# Minibinder variants against a MerR regulatory protein

The starting design was an 80-residue minibinder that laid two helices against a mostly helical surface of its target, a MerR regulatory protein. All structures and effects described here were computed, and none was confirmed by experiment.

Target sequence: MPGPVPGGPAPASAPGATGRPSGVGPLMRIGEAAERVGLSIRTIRHYEDAGLIVPSARSEGGFRLYTDADVERLAVVKRMKPLGFSLDEMRALLAVLDALATAGTADRPALLDRLGLFHTVAATRVEALREQLRTAEGFADTLRHQLDQHRVHH

Starting design: MSSSQAQRILQAAQRAFRRLARRLRRVHQRAREAGSHDAEDVSEAAERIMNGAWRLFRAIFRGLLRAMDRQDERRARARR

Backbone model:
């Protein structure tokens, strides 16, 4: 008994091949989205449960399907985490970005001011991380001097 | 609370954070230059102080976001 043929033509002939001609980019399952953004599947599911991402579609079998725009949204979240933002703060930033995409002239100034708050927090965290880096570099330099001193006497 | 007022408040907190970081760095440098036995203890205390300052700064940020959200809700209701 032949199984169902994989019904479509071969997947795009190369990993970089263009998607379907519908004008909407190709839909991908969570495994491919995870690989593209550099997150684990568990992390993506966690962000979905937290309301940071809603997959753009589901397959007939109920599998989550993601667009390139969904991957870009996940990339924003990935970059916010090492800066120390909470899930609620990530959600608030994404809401500002979503609103800016459709905002009229009257709403844009307040939205840009909100975005500015996130920028100020991120810039402040970067400065804090630079101070930690300076401390770590100082200690590494101390160890190098200790190695040099003890090697010179022996 | 207007968004520009929130910006001014957060930027003032950022300036205070920067001043604290510079002061702690100078204290640590003086301990190292004096050959102080306590230089590592000073570094550890500075890190704890900066972590606390970061948590306070984030709390201010979260409070400002909530205040702005309440204003947006009031505006949305007034438009009905």

Residues numbered up to 80 below belong to the binder, and those with higher numbers to the target. The binder's first helix ran along the target from Asp113 to Arg134, with Leu10, Gln14 and Phe17 covering the stretch from Leu117 to Ala128. The second helix set Trp54, Phe57 and Phe61 around the target's Val121 and formed salt bridges to Glu89 and Arg114. Each round mutated the best design so far, called the template, and was compared with it.

Round 1. Q11H+Q14Y+F61N made predicted affinity fall sharply, and the variant could not be placed reliably on the target. In the template, Gln11 had only grazed the target, Gln14 had hydrogen-bonded to Thr124, and Phe61 had sat among Phe85, Glu89, Leu117, Phe118 and Val121. A small polar asparagine probably suited that largely hydrophobic patch poorly, although the mutations were not tested separately.

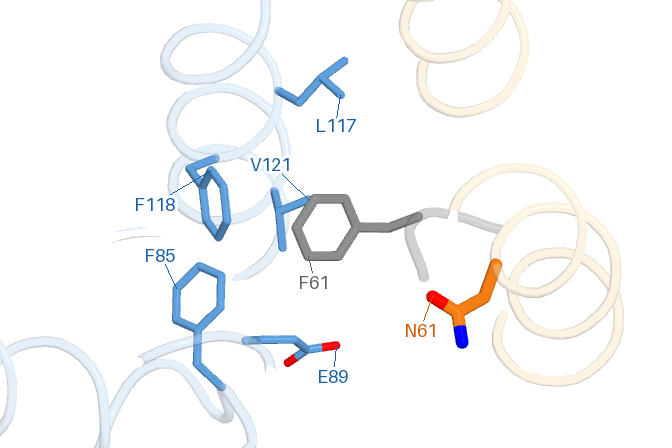
F61N is laid onto the template's pose beside Phe85, Glu89, Leu117, Phe118 and Val121, with the old side chain gray, the new one orange and target residues blue. Only one of the repeated predictions is pictured each time, with dashes for its possible hydrogen bonds; some don't hold up in repeat predictions, and the text doesn't count them.

Round 2. With Q14K+F17V+D69P, predicted affinity fell steeply and no dependable pose emerged. Gln14 and Phe17 had both rested on the target's Thr124, while Asp69 had paired with Arg114. Lysine added a charge, valine offered less reach than phenylalanine, and proline removed an acid and could have distorted the second helix. Any of these might have contributed.

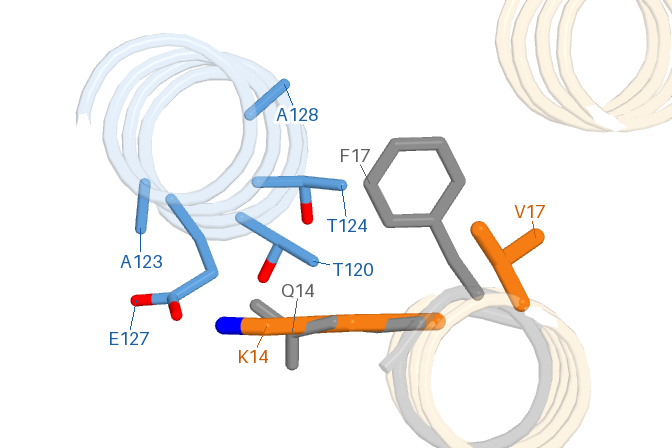
Q14K+F17V is shown with target residues Thr120, Ala123, Thr124, Glu127 and Ala128.

Round 3. R18L produced a large rise in predicted affinity and was carried forward. Arg18 had formed a salt bridge with the target's Glu127, whereas Leu18 lay against both Glu127 and Thr124. A compact nonpolar side chain may have fitted the carbon-bearing parts of these residues well enough to outweigh the ion pair. Elsewhere, Gln7 moved its hydrogen bond from the Asp113 backbone to Thr120, Arg22 reached Glu131 and Arg32 reached Phe139, while Phe61 left Phe85 and Met68 left Leu117.

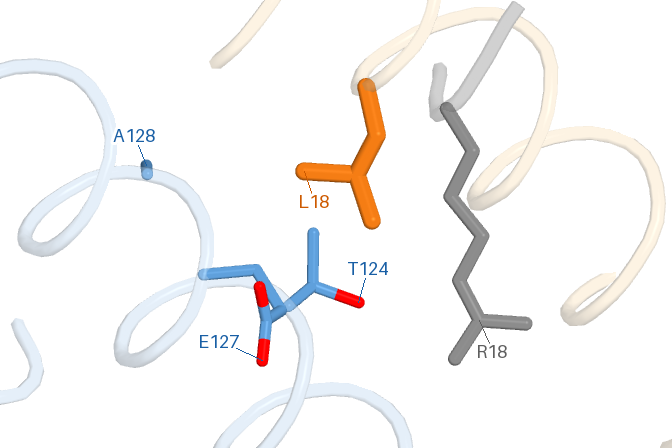
R18L is shown with target residues Thr124, Glu127 and Ala128.

Round 4. After F17M, predicted affinity fell, so the template kept its phenylalanine. The ring of Phe17 had spanned the target's Thr124 and Ala128, but methionine reached only Thr124. Arg32 also lost touch with Phe139. A broad, rigid ring seemed to cover these small target side chains better than a flexible chain did.

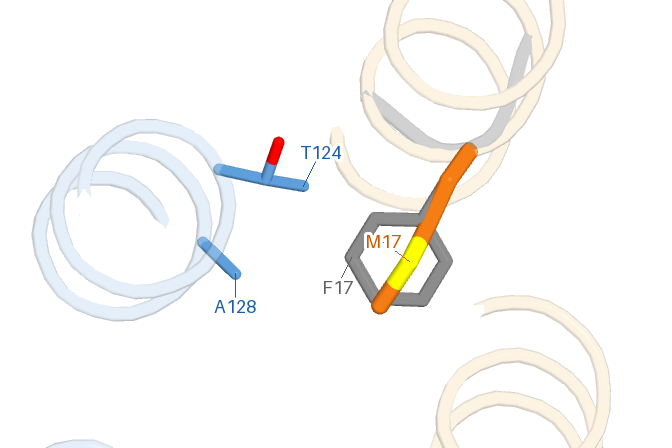
F17M is shown with target residues Thr124 and Ala128.

Round 5. Predicted affinity rose with Q7L, which joined the template. Near the start of the first helix, Gln7 had touched the target's Leu117 and hydrogen-bonded to Thr120. Leu7 gave up that bond and settled against Asp113, Gly116 and Leu117, plausibly using the room left by glycine's lack of a side chain. Ser3 gained contact with Ala110 and Phe61 returned to Phe85, while the contacts of Leu18 with Thr124, Arg22 with Glu131 and Arg32 with Phe139 disappeared.

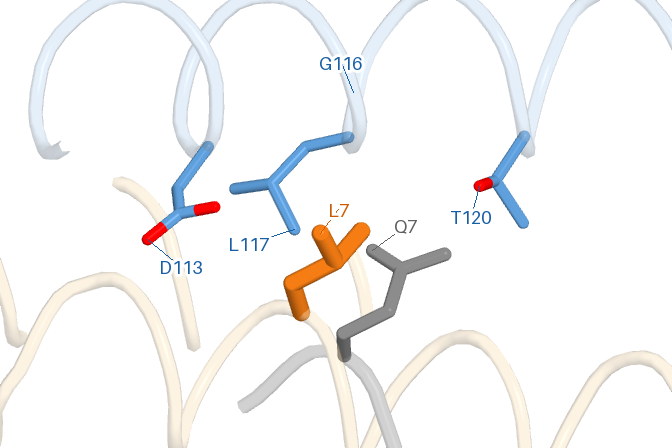
Q7L is shown with target residues Asp113, Gly116, Leu117 and Thr120.

Round 6. R25N left predicted affinity about level and was not kept. Arg25, farther along the first helix, had formed a salt bridge with the target's Glu131 but also lay close to the positive Arg134. Asn25 only brushed Glu131. Losing an attraction and a repulsion together may have left little net effect.

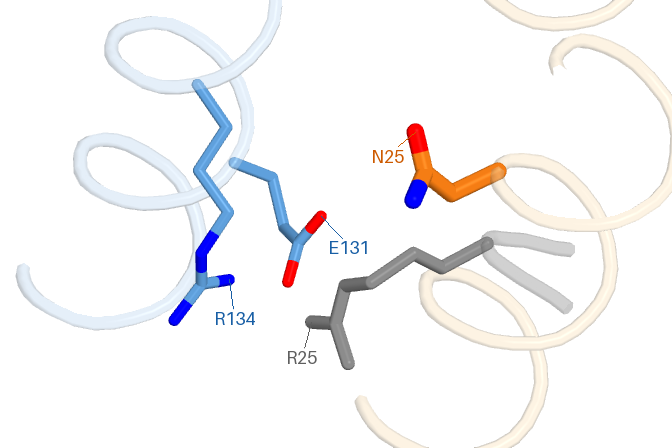
R25N is shown with target residues Glu131 and Arg134.

Round 7. F61L brought a fall in predicted affinity, and the template stood. Leu61 still met the target's Glu89, Leu117 and Val121 but did not reach Phe85 or Phe118, and a contact gained between Trp54 and Val121 did not compensate. Hydrophobic character alone therefore appeared insufficient here, with the larger ring probably needed to meet the target's own aromatic residues.

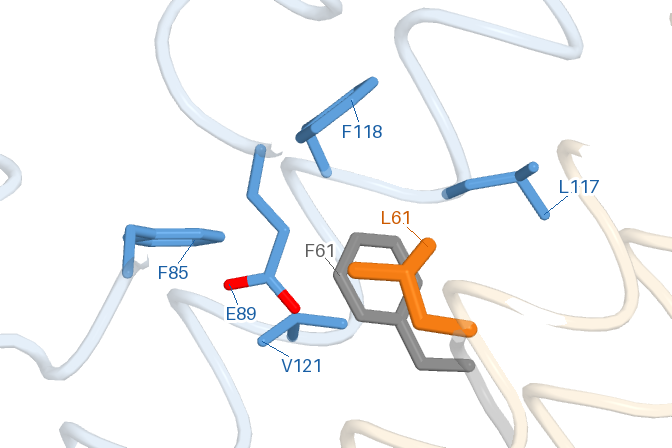
F61L is shown with target residues Phe85, Glu89, Leu117, Phe118 and Val121.

Round 8. For L10A+R25E+R62M, predicted affinity fell a long way, and the binder's position became uncertain. Leu10 had covered the target's Leu117 and Thr120, which alanine would struggle to do, and Glu25 put an acid where arginine had paired with Glu131. Arg62 had by then made only marginal contact with Glu89. Lost packing and charge repulsion were both plausible causes, but could not be told apart.

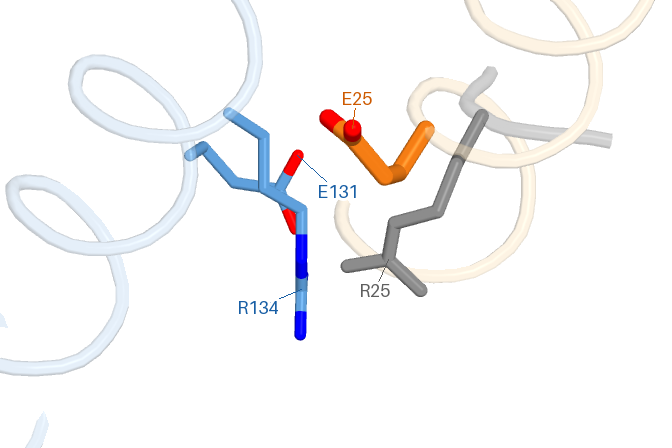
R25E is laid onto the template's pose beside target residues Glu131 and Arg134.

Round 9. M68L+Q71L+D72A made no appreciable difference to predicted affinity and was not adopted. Late in the second helix, Leu68 leaned on the target's Arg114 as methionine had, and added a hydrogen bond from its backbone. Position 71 made no lasting target contact in either form. Ala72 lost the salt bridge from Asp72 to Arg114, so that bridge was either dispensable or offset by the other mutations.

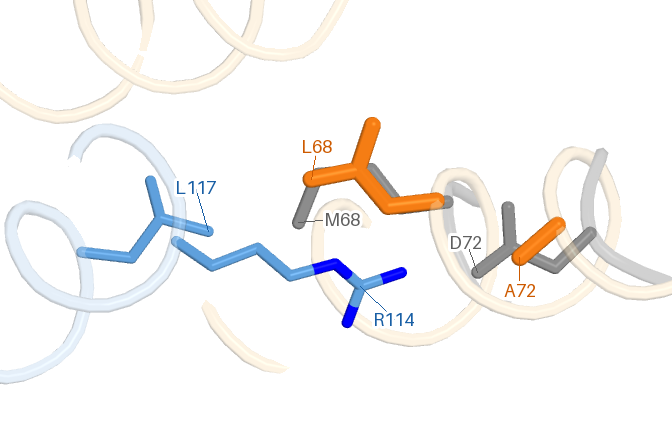
M68L+D72A is shown with target residues Arg114 and Leu117.

Round 10. With A21Q+H28R+M68L, predicted affinity rose, and all three mutations entered the template. Ala21 had made no persistent contact, whereas the longer Gln21 hydrogen-bonded to the target's Glu127 backbone and lay against Glu131. Arg28 just reached Glu131 and Thr135, where histidine had found no steady partner. Leu68 again added its backbone hydrogen bond to Arg114. The new contacts of Gln21 offered a reasonable explanation, but no variant isolated their effect.

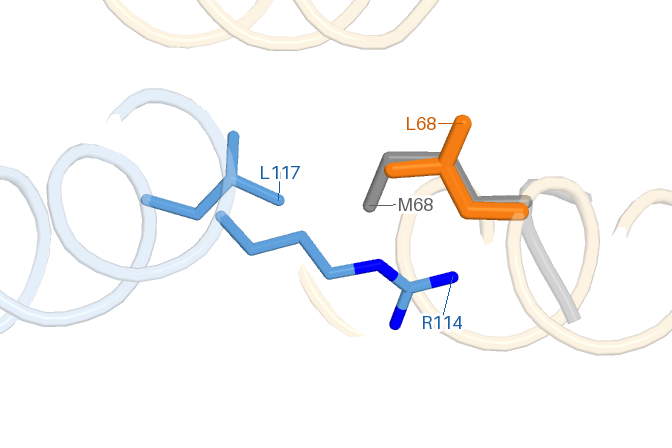
M68L is shown with target residues Arg114 and Leu117.

Round 11. Predicted affinity held steady under F57L, and the template was unchanged. Phe57 had touched the target's Val121 and Thr124. Leucine kept only Thr124, and Gln14 stopped packing against that residue. The same substitution had been costly at position 61, which suggested that the ring at 57 carried less of the interface.

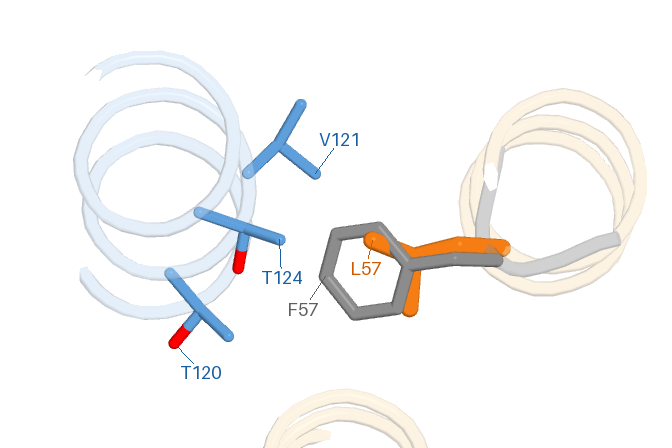
F57L is shown with target residues Thr120, Val121 and Thr124.

Round 12. R58K scarcely moved predicted affinity and was not carried forward. Lysine preserved both the hydrogen bond to the backbone of the target's loop residue Gly84 and the salt bridge to Glu89, and it also touched Val121. Arg62 paired with Glu89, while Arg25 lost its packing against Arg134. Either basic side chain appeared able to serve at position 58.

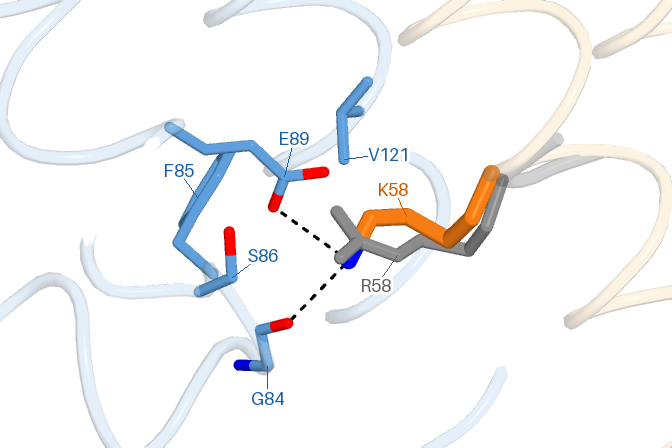
R58K is shown with target residues Gly84, Phe85, Ser86, Glu89 and Val121.

Round 13. R58M caused a steep fall in predicted affinity and left the binder without a trustworthy pose. Methionine retained a long side chain but could neither pair with the target's Glu89 nor donate a hydrogen bond to Gly84, as Arg58 had. Read alongside the tolerated lysine, this single mutation pointed to a positively charged hydrogen-bond donor as the important feature. The template kept arginine.

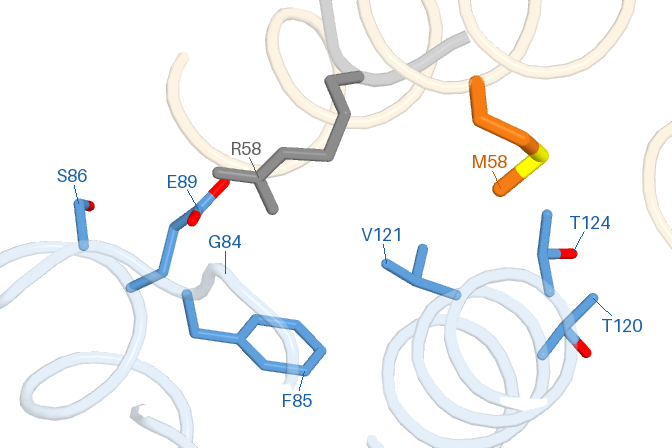
R58M is shown with target residues including Gly84, Phe85, Ser86, Glu89 and Val121.

Round 14. Q14H gave much the same predicted affinity as the template and was set aside. Like glutamine, histidine rested on the target's Thr120 and Thr124 and hydrogen-bonded to the latter. It also reached Ala123, and Phe57 picked up Thr120. The preserved polar interaction may explain the tolerance, while the added contacts brought no evident benefit.

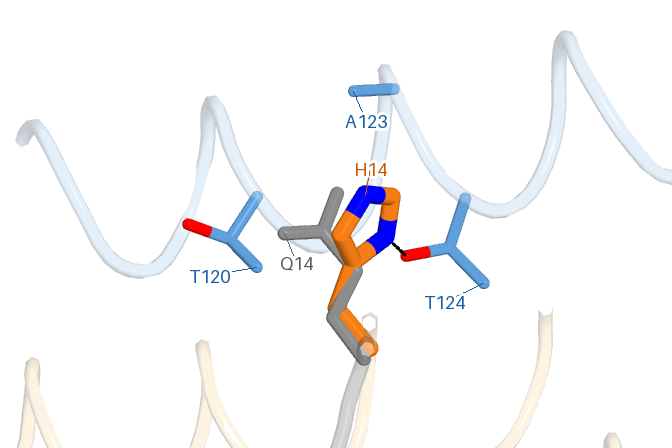
Q14H is shown with target residues Thr120, Ala123 and Thr124.

Round 15. After R25L+L68E+D69E, predicted affinity fell and the template was retained. Leu25 touched the target's Glu131 without a salt bridge. Glu68 paired with Arg114 in place of leucine's packing and backbone bond, while Glu69 lost the bridge to Arg114 and merely skimmed Ala92. On the first helix, Leu18 gained Thr124 and Gln21 gained Ala128, but Ser3 and Ser4 lost their hydrogen bonds to Asp113. With changes at both ends of the interface, no single mutation could be blamed.

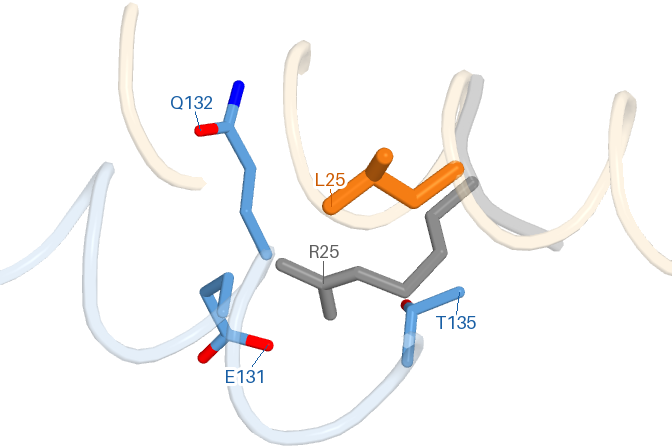
R25L is shown with the template laid onto the variant's pose, beside target residues Glu131, Gln132 and Thr135.

Round 16. A6I+L10V+R28E led to a fall in predicted affinity and was dropped. Ile6 pressed against the target's Leu117, which alanine had hardly reached, and Val10 kept leucine's partners, Leu117 and Thr120. Glu28 lost arginine's light contact with Glu131 and Thr135, and Ser3 left Ala110. These contacts did not clearly explain the result. The weaker helix preference of beta-branched isoleucine and valine, or the new acid near Glu131, might have played a part.

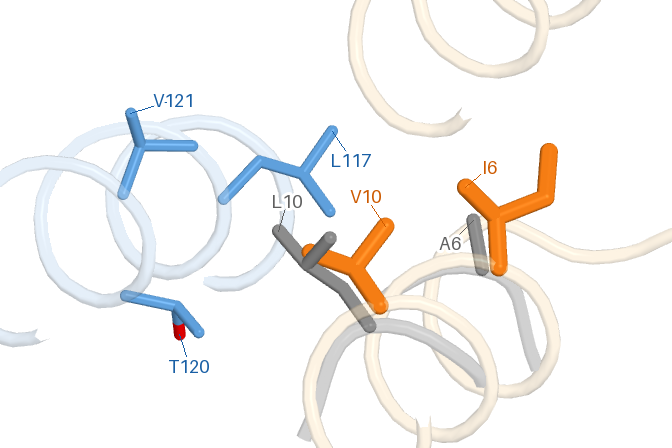
A6I+L10V is shown with target residues Leu117, Thr120 and Val121.

Round 17. With F17H+W54M+L65W, predicted affinity stayed about the same, and the template remained. His17 kept the target's Thr124 but lost Ala128, and Met54 held tryptophan's contacts with Thr124 and Arg125. Where Leu65 had touched only Phe118, Trp65 also spread over Ala92, Val96, Arg114 and Leu117. Phe57 gained Thr120 and Arg58 gained Val121, while Gln14 lost packing against Thr124 and Phe61 against Phe85. Gains around the larger ring may have balanced losses elsewhere.

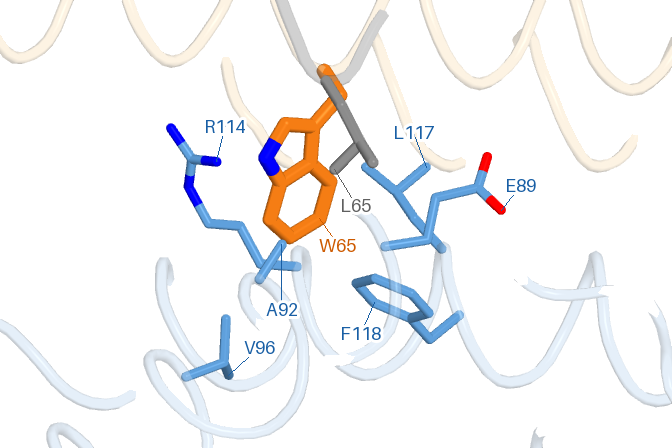
L65W is shown with target residues Glu89, Ala92, Val96, Arg114, Leu117 and Phe118.

The best design overall was the template from round 10, which differed from the start by Q7L+R18L+A21Q+H28R+M68L. Its predicted affinity was far above that of the starting design, and its interface was modelled with confidence.

Final design: MSSSQALRILQAAQRAFLRLQRRLRRVRQRAREAGSHDAEDVSEAAERIMNGAWRLFRAIFRGLLRALDRQDERRARARR

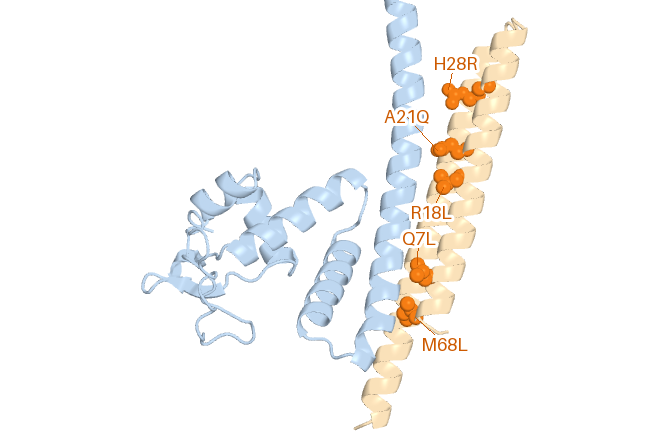
The final complex is shown with the target pale blue, the binder pale orange and the side chains that differ from the start as orange spheres.

Against this target, the predictions favored nonpolar packing along the helix from Asp113 to Ala128, together with a positive anchor at Gly84 and Glu89. On the binder's first helix, they preferred leucine to the original polar residues at 7 and 18, even at the cost of a hydrogen bond or salt bridge, and phenylalanine to methionine at 17. On the second, they favored phenylalanine at 61, reaching the target's Phe85 and Phe118, and arginine or lysine at 58. Gln21, Arg28 and Leu68 were favored as a set. There was latitude for histidine at 14, asparagine at 25 and leucine at 57.

The clearest things to avoid in the binder, by these predictions, were loss of the positive charge at 58 and nonaromatic replacements at 17 or 61. Smaller residues at 10, acids at 25 or 28 near the target's Glu131, and replacement of Asp69 also called for caution, although each was seen only within an unfavorable combination.